A binder for this site on a Streptomyces HxlR-family transcriptional regulator has to cope with a mixed surface. Arginines, a lysine and a glutamate lie among proline, leucine and tyrosine side chains, so covering the greasy parts risks burying charges that still need partners. All structures and outcomes here are computed predictions, and none comes from an assay.

Target sequence: MTRSRAQDPNVCGVTAAIAVIDGKWKTSLLWLLESGPQRPGELRRRLPGLSEKVLTQALREMVEDGLVHREVHDVLPLKTVYSLTAFGRELSELLGPLSDWGHRRLERLAAS

Starting binder, 65 residues: MSEEIRVFLIELGIDIEEVVEMDNEELDRYFEEVIRENGLDITVDDFFDFFMMAYWEYLEELEEQ

This is the structural model for those sequences.
Amino acid sequence: MTRSRAQDPNVCGVTAAIAVIDGKWKTSLLWLLESGPQRPGELRRRLPGLSEKVLTQALREMVEDGLVHREVHDVLPLKTVYSLTAFGRELSELLGPLSDWGHRRLERLAAS
Amino acid sequence: MSEEIRVFLIELGIDIEEVVEMDNEELDRYFEEVIRENGLDITVDDFFDFFMMAYWEYLEELEEQ
């Protein structure tokens, strides 16, 4: 398990979990990778507005945090494939109920 | 191998720092043009894979300074 670089002994587990999915794109990437291994081109086409810089930085952080596995294939044409680790899949599954709760909150706000 | 990719991108006249800021539409147009102008036998997505690998290694080199 990847430890937080900010070593605060009072950080609760929920806060630590939120920190690894911090940012606009990481939850979307977890969701996309649930269907199986994907190449960078596949990921970027399914996430409109995502730049190469942001995709690369997000995936690097997710690999460092132990959520994503990066596999690089061979010589030209090179292929890089990203997939969820077991730890990343555990987190992705927990996000489903959280997303449902979030959608219900959005519905409540629209009804006020 | 990744160094060979970076040298290849430089020989094509590609400025990594400029390209990483492009959105998907700009990037597709740019890579399509580079592929066509240089007669490369690869897809845009394969070229994107090359580019991302070079950028990944560039970032790792910066972190190792």

The binder lays its fourth helix across the target's Pro40, Thr56 and Tyr82, while its second and third helices approach the target's Lys53 and Arg44. Changes always refer to the binder. Each design is compared with the baseline, the best design so far.

The first design combines N24S, D28M, W56T and E60Y. Asn24 hydrogen-bonds to the target's Arg44, and Asp28 pairs with its Arg44 and Arg45. Trp56 covers the target's Leu59, Arg60, Arg70 and Tyr82, while Glu60 grazes its Arg60. With these changes, the binder is predicted to hold the target far less firmly. No reliable pose emerges. Removing both an acid and a large ring is plausibly costly, but the effects cannot be separated.

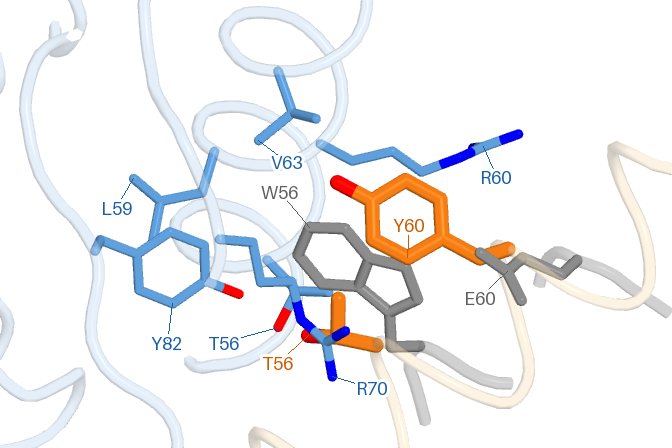
W56T and E60Y near the target's Leu59, Arg60, Arg70 and Tyr82, with old side chains gray, new ones orange and target residues blue. Throughout, dashed lines are the polar contacts of just the one model drawn; a bond that most other predictions lack is treated as absent in the text.

Next come M1G, F51N, M52F and M53I. Met1 has no lasting contact. Phe51 rests against the target's Glu52, Met52 lies among its Pro40, Glu52, Leu55, Thr56 and Tyr82, and Met53 touches its Val72 and Leu78. The predicted effect is a tighter hold, and this becomes the baseline. Asn51 hydrogen-bonds to the target's Glu52, as does the backbone of Phe52, whose ring keeps methionine's neighbors. Ile53 meets the target's Leu78, Lys79 and Thr80. An amide probably suits a carboxylate better than a phenyl ring does, though no single change can take the credit.

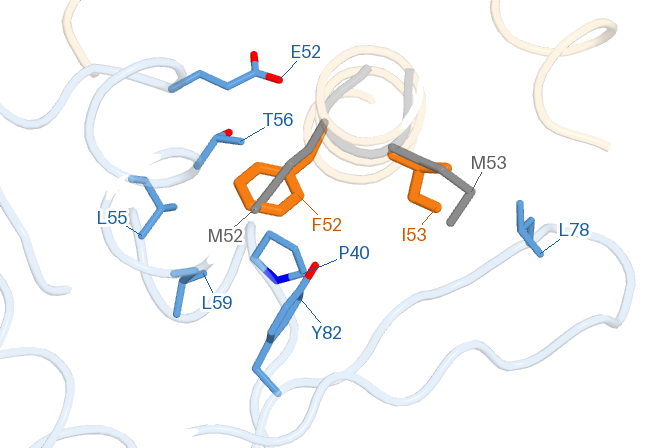
M52F and M53I beside the target's Pro40, Leu55, Leu78 and Tyr82.

L27Q replaces a third-helix leucine that only brushes the target's Arg44. In this binder, the change boosts predicted binding and is carried forward. Gln27 hydrogen-bonds to the target's Glu52, while Asn24 shifts its backbone partner from the target's Arg44 to Leu50. The likely gain is another polar partner for a glutamate that the binder covers.

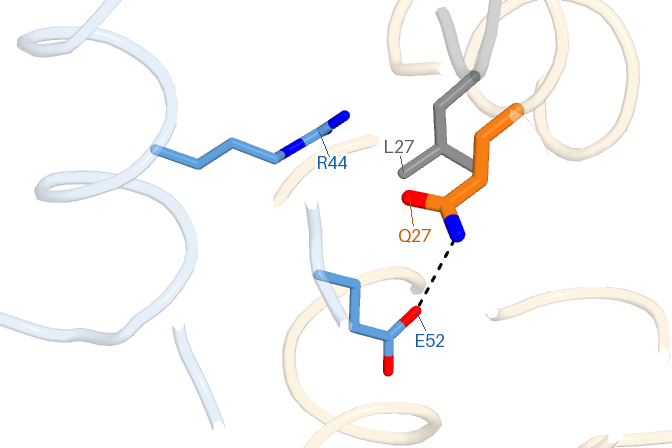
L27Q with the target's Arg44 and Glu52.

Y55R replaces a fourth-helix ring lying against the target's Lys53 and Thr56. With it, the binder is expected to hold the target about as firmly, so the baseline stays. Arg55 hardly reaches the target's Glu52, and Asn51 and Phe52 lose their hydrogen bonds to that residue. The contacts do not explain why these losses cost so little.

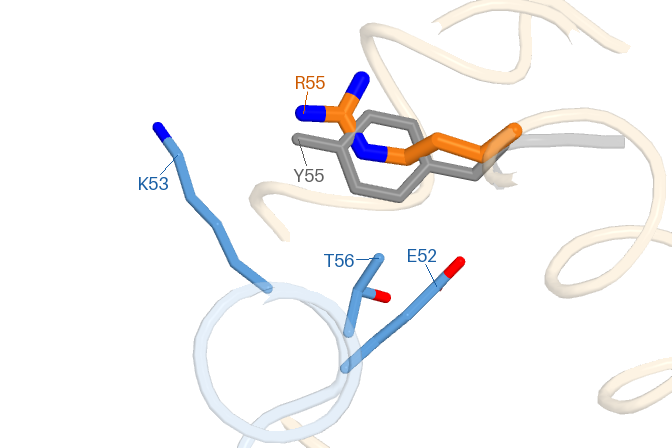
Y55R near the target's Glu52, Lys53 and Thr56.

N24Q lengthens an amide that touches the target's Arg44 and bonds to its Leu50 backbone. The computed hold is tighter, and Gln24 joins the baseline. It hydrogen-bonds to the backbone of the target's Arg44, Leu47 and Leu50, and the binder's Val20 regains a backbone bond to the target's Lys53. The extra methylene probably lets the amide reach further into the loop following the target's arginine pair.

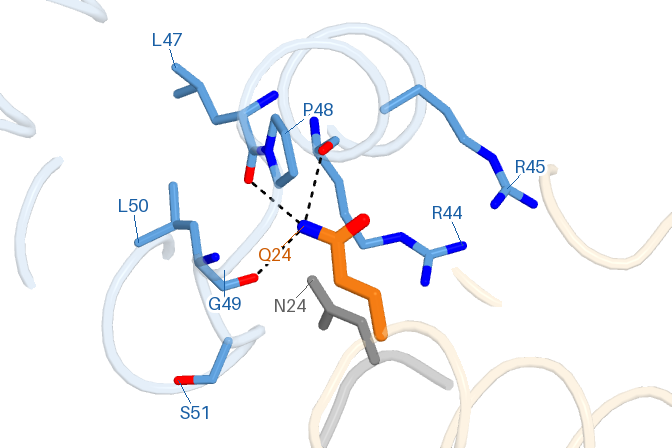
N24Q beside the target's Arg44, Leu47 and Leu50.

V20A trims a second-helix valine that sits against the target's Glu52 and Lys53 and shares that backbone bond with the lysine. The change reduces predicted binding and is dropped. Ala20 keeps the same partners and the bond, so the contacts offer no clear explanation. Valine's extra methyl groups may simply fill the space better.

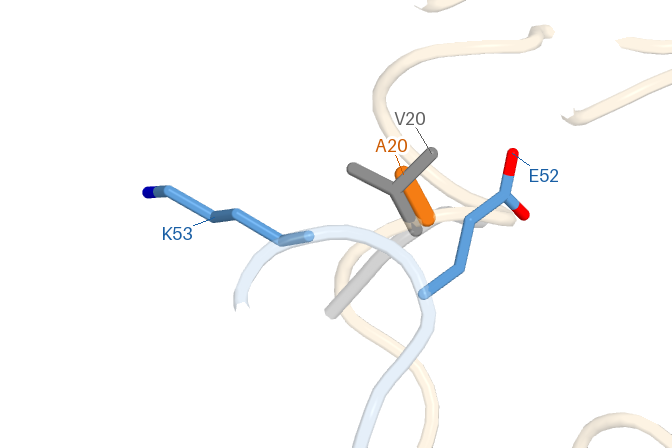
V20A against the target's Glu52 and Lys53.

Q24W puts an indole in place of the amide bonded to the target's Arg44, Leu47 and Leu50 backbone. With Q24W, the modelled binder holds the target less firmly, and glutamine stays. Trp24 retains those bonds and also presses against the target's Leu50, Ser51 and Glu52, but the binder's Gln27 loses a hydrogen bond to the target's Arg44. The bulky ring may disturb this polar cluster despite touching more surface.

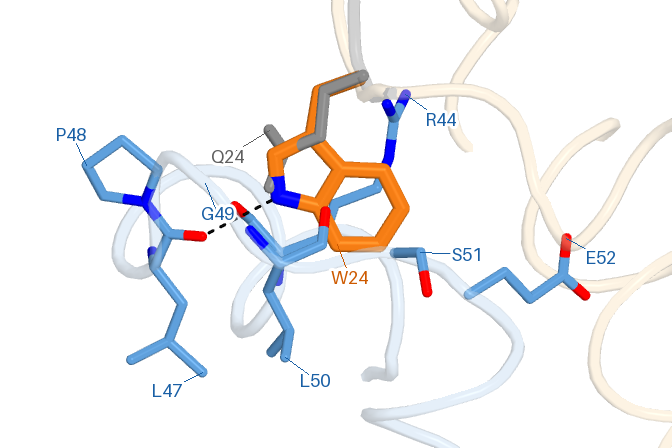
Q24W beside the target's Arg44 and its stretch from Leu47 to Glu52.

W56V shrinks the fourth-helix residue spanning the target's Leu59, Arg60, Val63, Arg70 and Tyr82. The predicted hold is far looser, and the baseline stands. Val56 only skims the target's Thr56, Arg70 and Tyr82. A broad ring seems necessary to cover these hydrophobic groups and arginine stems, which also fits the earlier design containing W56T.

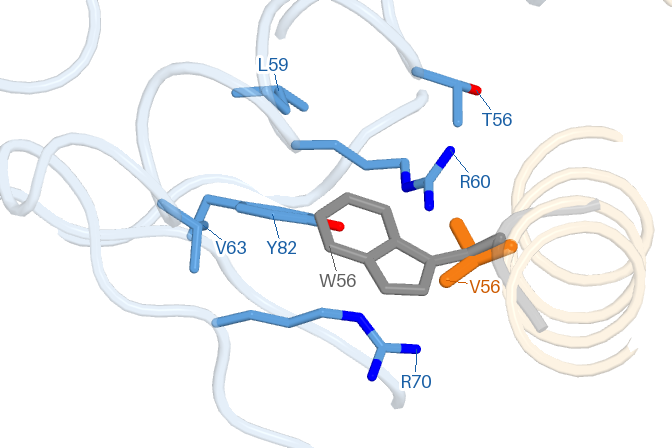
W56V facing the target's Leu59, Arg60, Val63, Arg70 and Tyr82.

Another design combines Q24A, Q27M, F52Y and E63D. Gln24 bonds to the target's loop backbone and Gln27 to its Arg44 and Glu52. Phe52 sits among the target's Pro40, Leu55, Thr56 and Tyr82, and Glu63 pairs with its Arg60. Together the changes sharply reduce predicted binding and are discarded. Asp63 keeps the salt bridge and Tyr52 adds a hydrogen bond to the target's Tyr82, but Ala24 and Met27 offer only nonpolar contact. Losing both amides is a plausible cause, though it is not isolated.

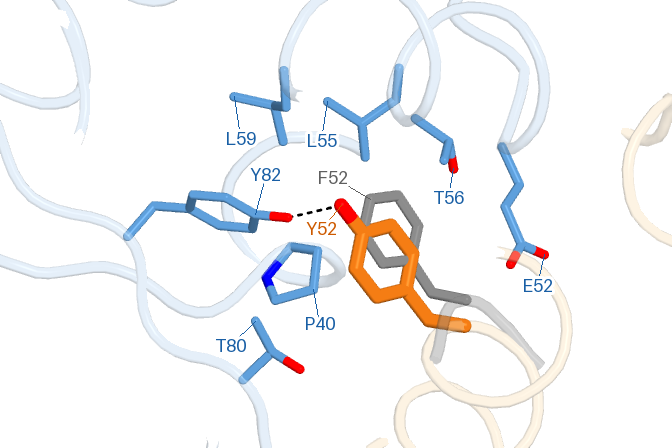
F52Y among the target's Pro40, Leu55, Thr56 and Tyr82.

E21D, D28N, F48Y and E60P arrive together. Glu21 pairs with the target's Lys53 and Asp28 with its Arg44 and Arg45. Phe48 lies over the target's Pro40, Gly41, Arg44 and Glu52, while Glu60 grazes its Arg60. With this set, the binder is predicted to hold far less firmly, and the baseline stays. Its placement becomes uncertain. The lost charge, a hydroxyl crowded into the interface or a helix-disrupting proline could each contribute.

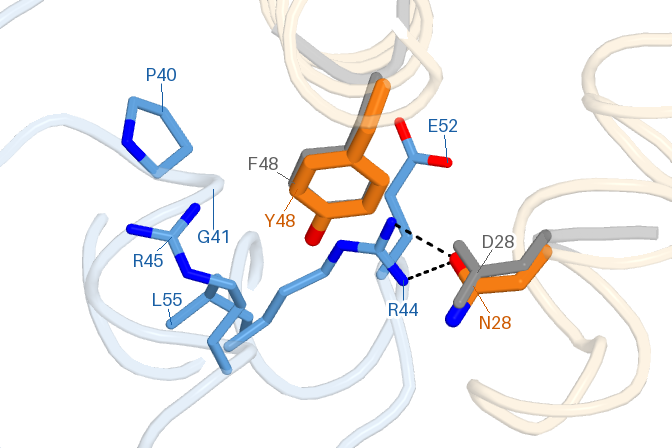
F48Y and D28N near the target's Pro40, Gly41, Arg44 and Arg45.

E3Q neutralizes a first-helix glutamate with no stable target contact. The computed hold is neither tighter nor looser, so the change is not kept. Gln3 also stays clear of the target, which probably makes its charge unimportant.

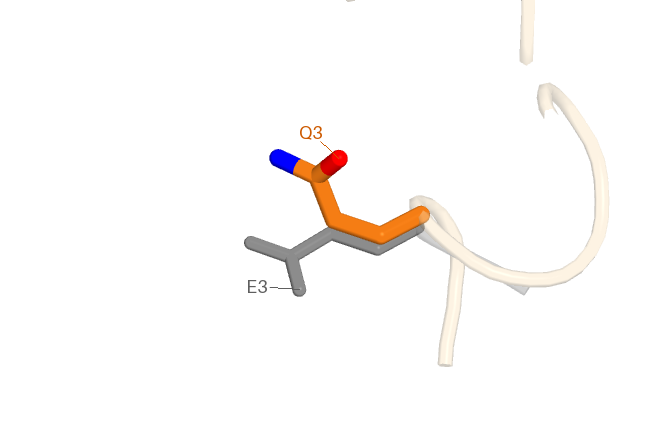
E3Q, with no target residue close enough to draw.

V7E adds an acid to the same helix, replacing a valine that is likewise off the interface. It leaves predicted binding essentially unaltered, and the baseline remains. Glu7 finds no partner, suggesting that a basic target does not reward just any added negative charge.

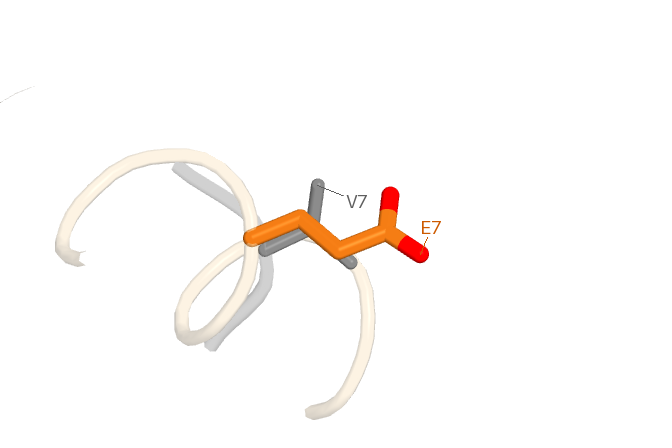
V7E, with no target residue within drawing distance.

D49R reverses the charge of a fourth-helix aspartate that forms a salt bridge with the target's Arg39 and bonds to its Gly41 backbone. With D49R, the binder is expected to hold the target far less firmly, so Asp49 stays. No dependable pose is found. Arginine probably repels the target's Arg39, and it cannot accept a backbone hydrogen bond as a carboxylate can.

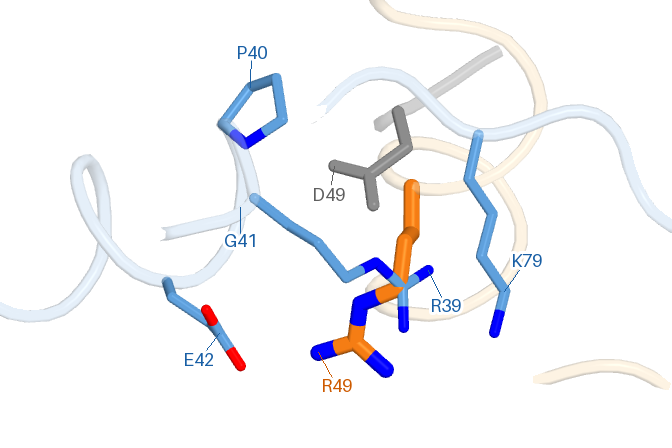
D49R laid onto the baseline's pose, near the target's Arg39, Gly41 and Lys79.

L59K replaces a leucine near the end of the fourth helix that leans on the target's Arg60. The effect on the modelled hold is negligible, and the change is set aside. Lys59 keeps the contact while bringing like charges close. Its flexible tip may escape toward water, which would make repulsion cheaper at this edge.

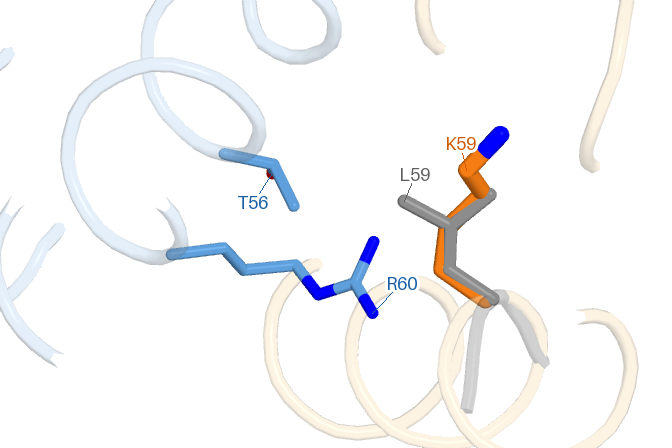
L59K beside the target's Thr56 and Arg60.

F48W, D49S, N51Y and F52S rework the middle of that helix. Phe48 and Phe52 flank the target's Pro40, Asp49 pairs with its Arg39, and Asn51 bonds to its Glu52. In this binder, the set greatly reduces predicted binding and is dropped. Trp48 leaves the target's Pro40, Ser49 has only a hydrogen bond to its Arg39, and Tyr51 merely touches its Glu52. Ser52 bonds to the target's Tyr82 but abandons its Leu55 and Thr56. Lost packing and lost polar pairing probably add up.

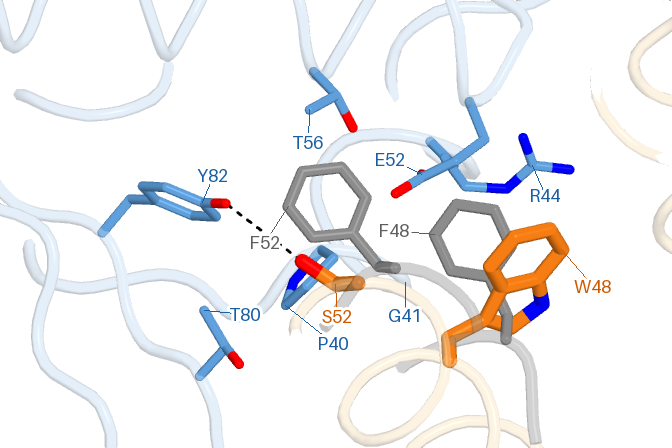
F52S and F48W around the target's Pro40, Arg44, Thr56 and Tyr82.

E21L, F48L, E60I and E63K alter the acids paired with the target's Lys53 and Arg60, the ring over its Pro40 and Gly41, and the glutamate grazing its Arg60. With them, the predicted grip is far weaker, and the baseline stands. The binder has no trustworthy pose. Stripping acids from a partner of a basic surface is a likely cause, although the smaller Leu48 may contribute.

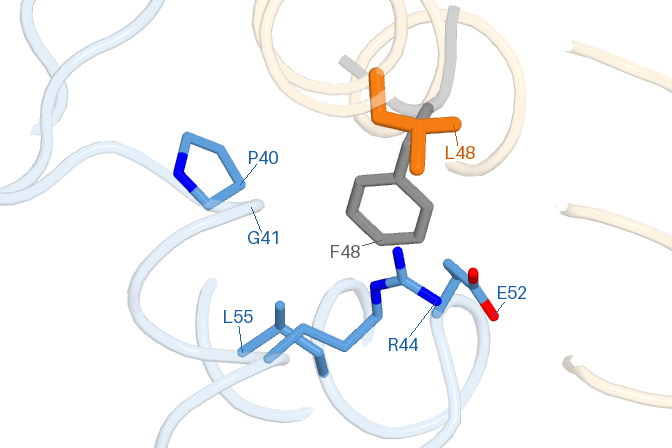
F48L near the target's Pro40, Gly41, Arg44 and Leu55.

Q24W returns alongside F52Y, I53Y and E63Q. Gln24 bonds to the target's loop backbone, Phe52 sits between its Pro40 and Tyr82, Ile53 touches its Leu78 and Thr80, and Glu63 pairs with its Arg60. The computed hold is far looser, and nothing is kept. Trp24 now only rests on the target's Arg44, Tyr52 bonds to its Tyr82, Tyr53 meets its Val72 and Leu78, and Gln63 has a neutral hydrogen bond to its Arg60. As in the other F52Y design, Asp49 loses its bond to the target's Gly41, hinting that the hydroxyl shifts the helix.

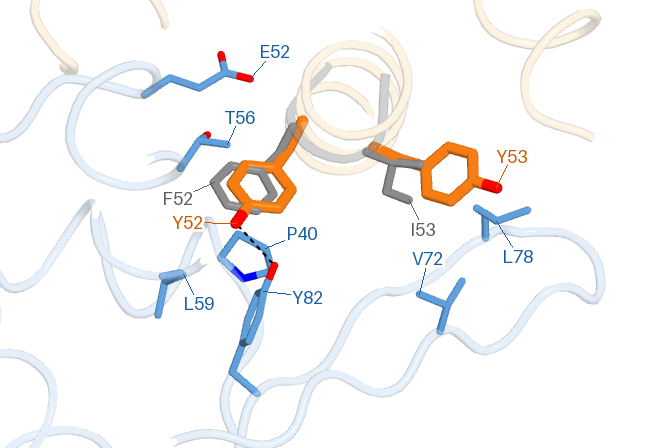
F52Y and I53Y near the target's Pro40, Val72, Leu78 and Tyr82.

N38H changes a third-helix asparagine with no persistent target contact. It does not appreciably alter predicted binding, so the baseline stays. His38 also lies away from the target. The binder's Asp28 loses its salt bridge to the target's Arg45, suggesting that this particular pairing is dispensable.

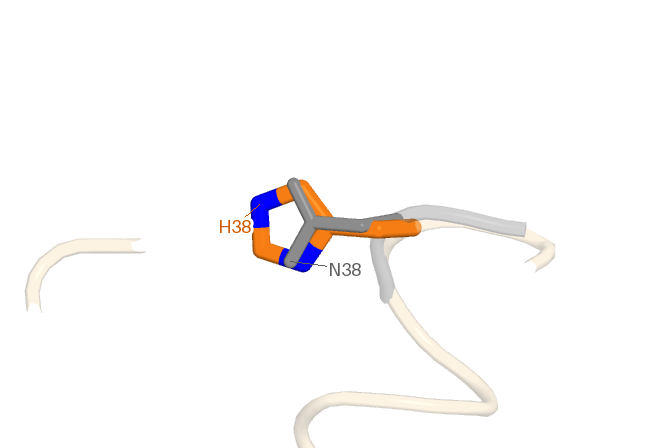
N38H, with no target residue near enough to show.

Q24W, V44W, D45Y and F48W crowd aromatic rings around the target's Arg44. Gln24 bonds to the loop backbone there, Val44 skims the target's Arg44 and Arg45, Asp45 pairs with both, and Phe48 covers its Pro40 and Gly41. With these changes, the binder is predicted to hold less firmly, and they are not adopted. All three tryptophans touch the target's Arg44, and Tyr45 hydrogen-bonds to its Arg45. However, the Asp45 salt bridges vanish, as does the bond from Asn51 to the target's Glu52. Extra packing apparently fails to repay the polar losses.

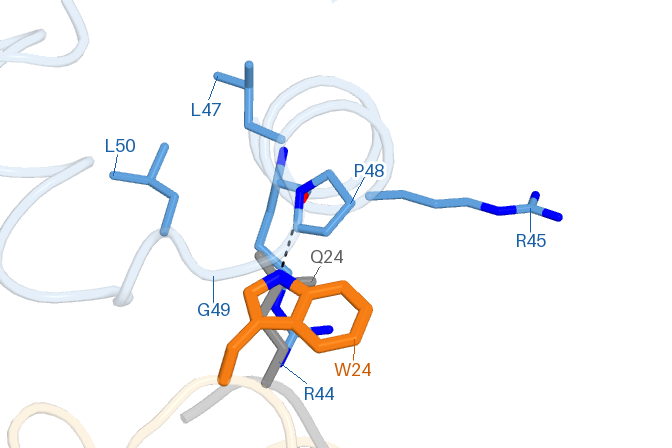
Q24W beside the target's Arg44, Pro48, Gly49 and Leu50.

The best design overall carries M1G, N24Q, L27Q, F51N, M52F and M53I. It is predicted to bind far better than the starting binder, with a confidently modelled interface.

Final sequence: GSEEIRVFLIELGIDIEEVVEMDQEEQDRYFEEVIRENGLDITVDDFFDFNFIAYWEYLEELEEQ

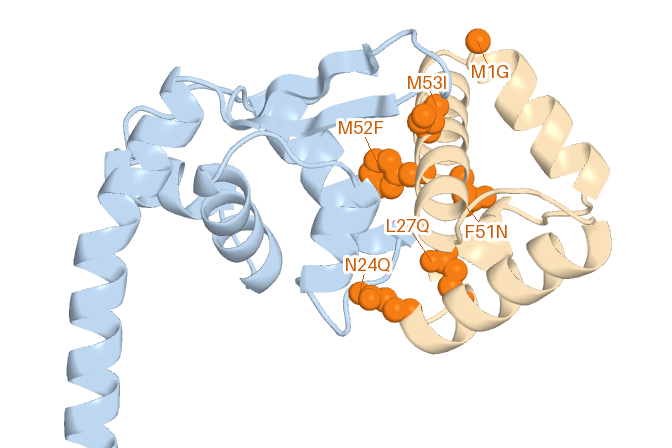
The final complex, with the target pale blue, the binder pale orange and side chains that differ from the start as orange spheres.

For this target, the predictions favor a hydrophobic strip on the binder's fourth helix, bordered by well-placed polar groups. Trp56 supplies a broad ring for the target's patch around Leu59 and Tyr82. Phe48 and Phe52 flank the target's Pro40 and Ile53 meets its Leu78, although these positions were only varied in combination. Valine is preferred to alanine at binder position 20.

The predictions also favor amides: Gln24 for the target's loop backbone, Gln27 for its Arg44 and Glu52, and probably Asn51 for that same glutamate. Among the acids, Asp49 facing the target's Arg39 has the clearest support, while Glu21, Asp28, Asp45, Asp46 and Glu63 meet other basic groups or share that arginine. Binder positions 3, 7, 38, 55 and 59 tolerate the changes tried. What the predictions advise against is shrinking Trp56 or Val20, putting a positive charge at position 49, and trading the amides or paired acids for hydrophobic bulk.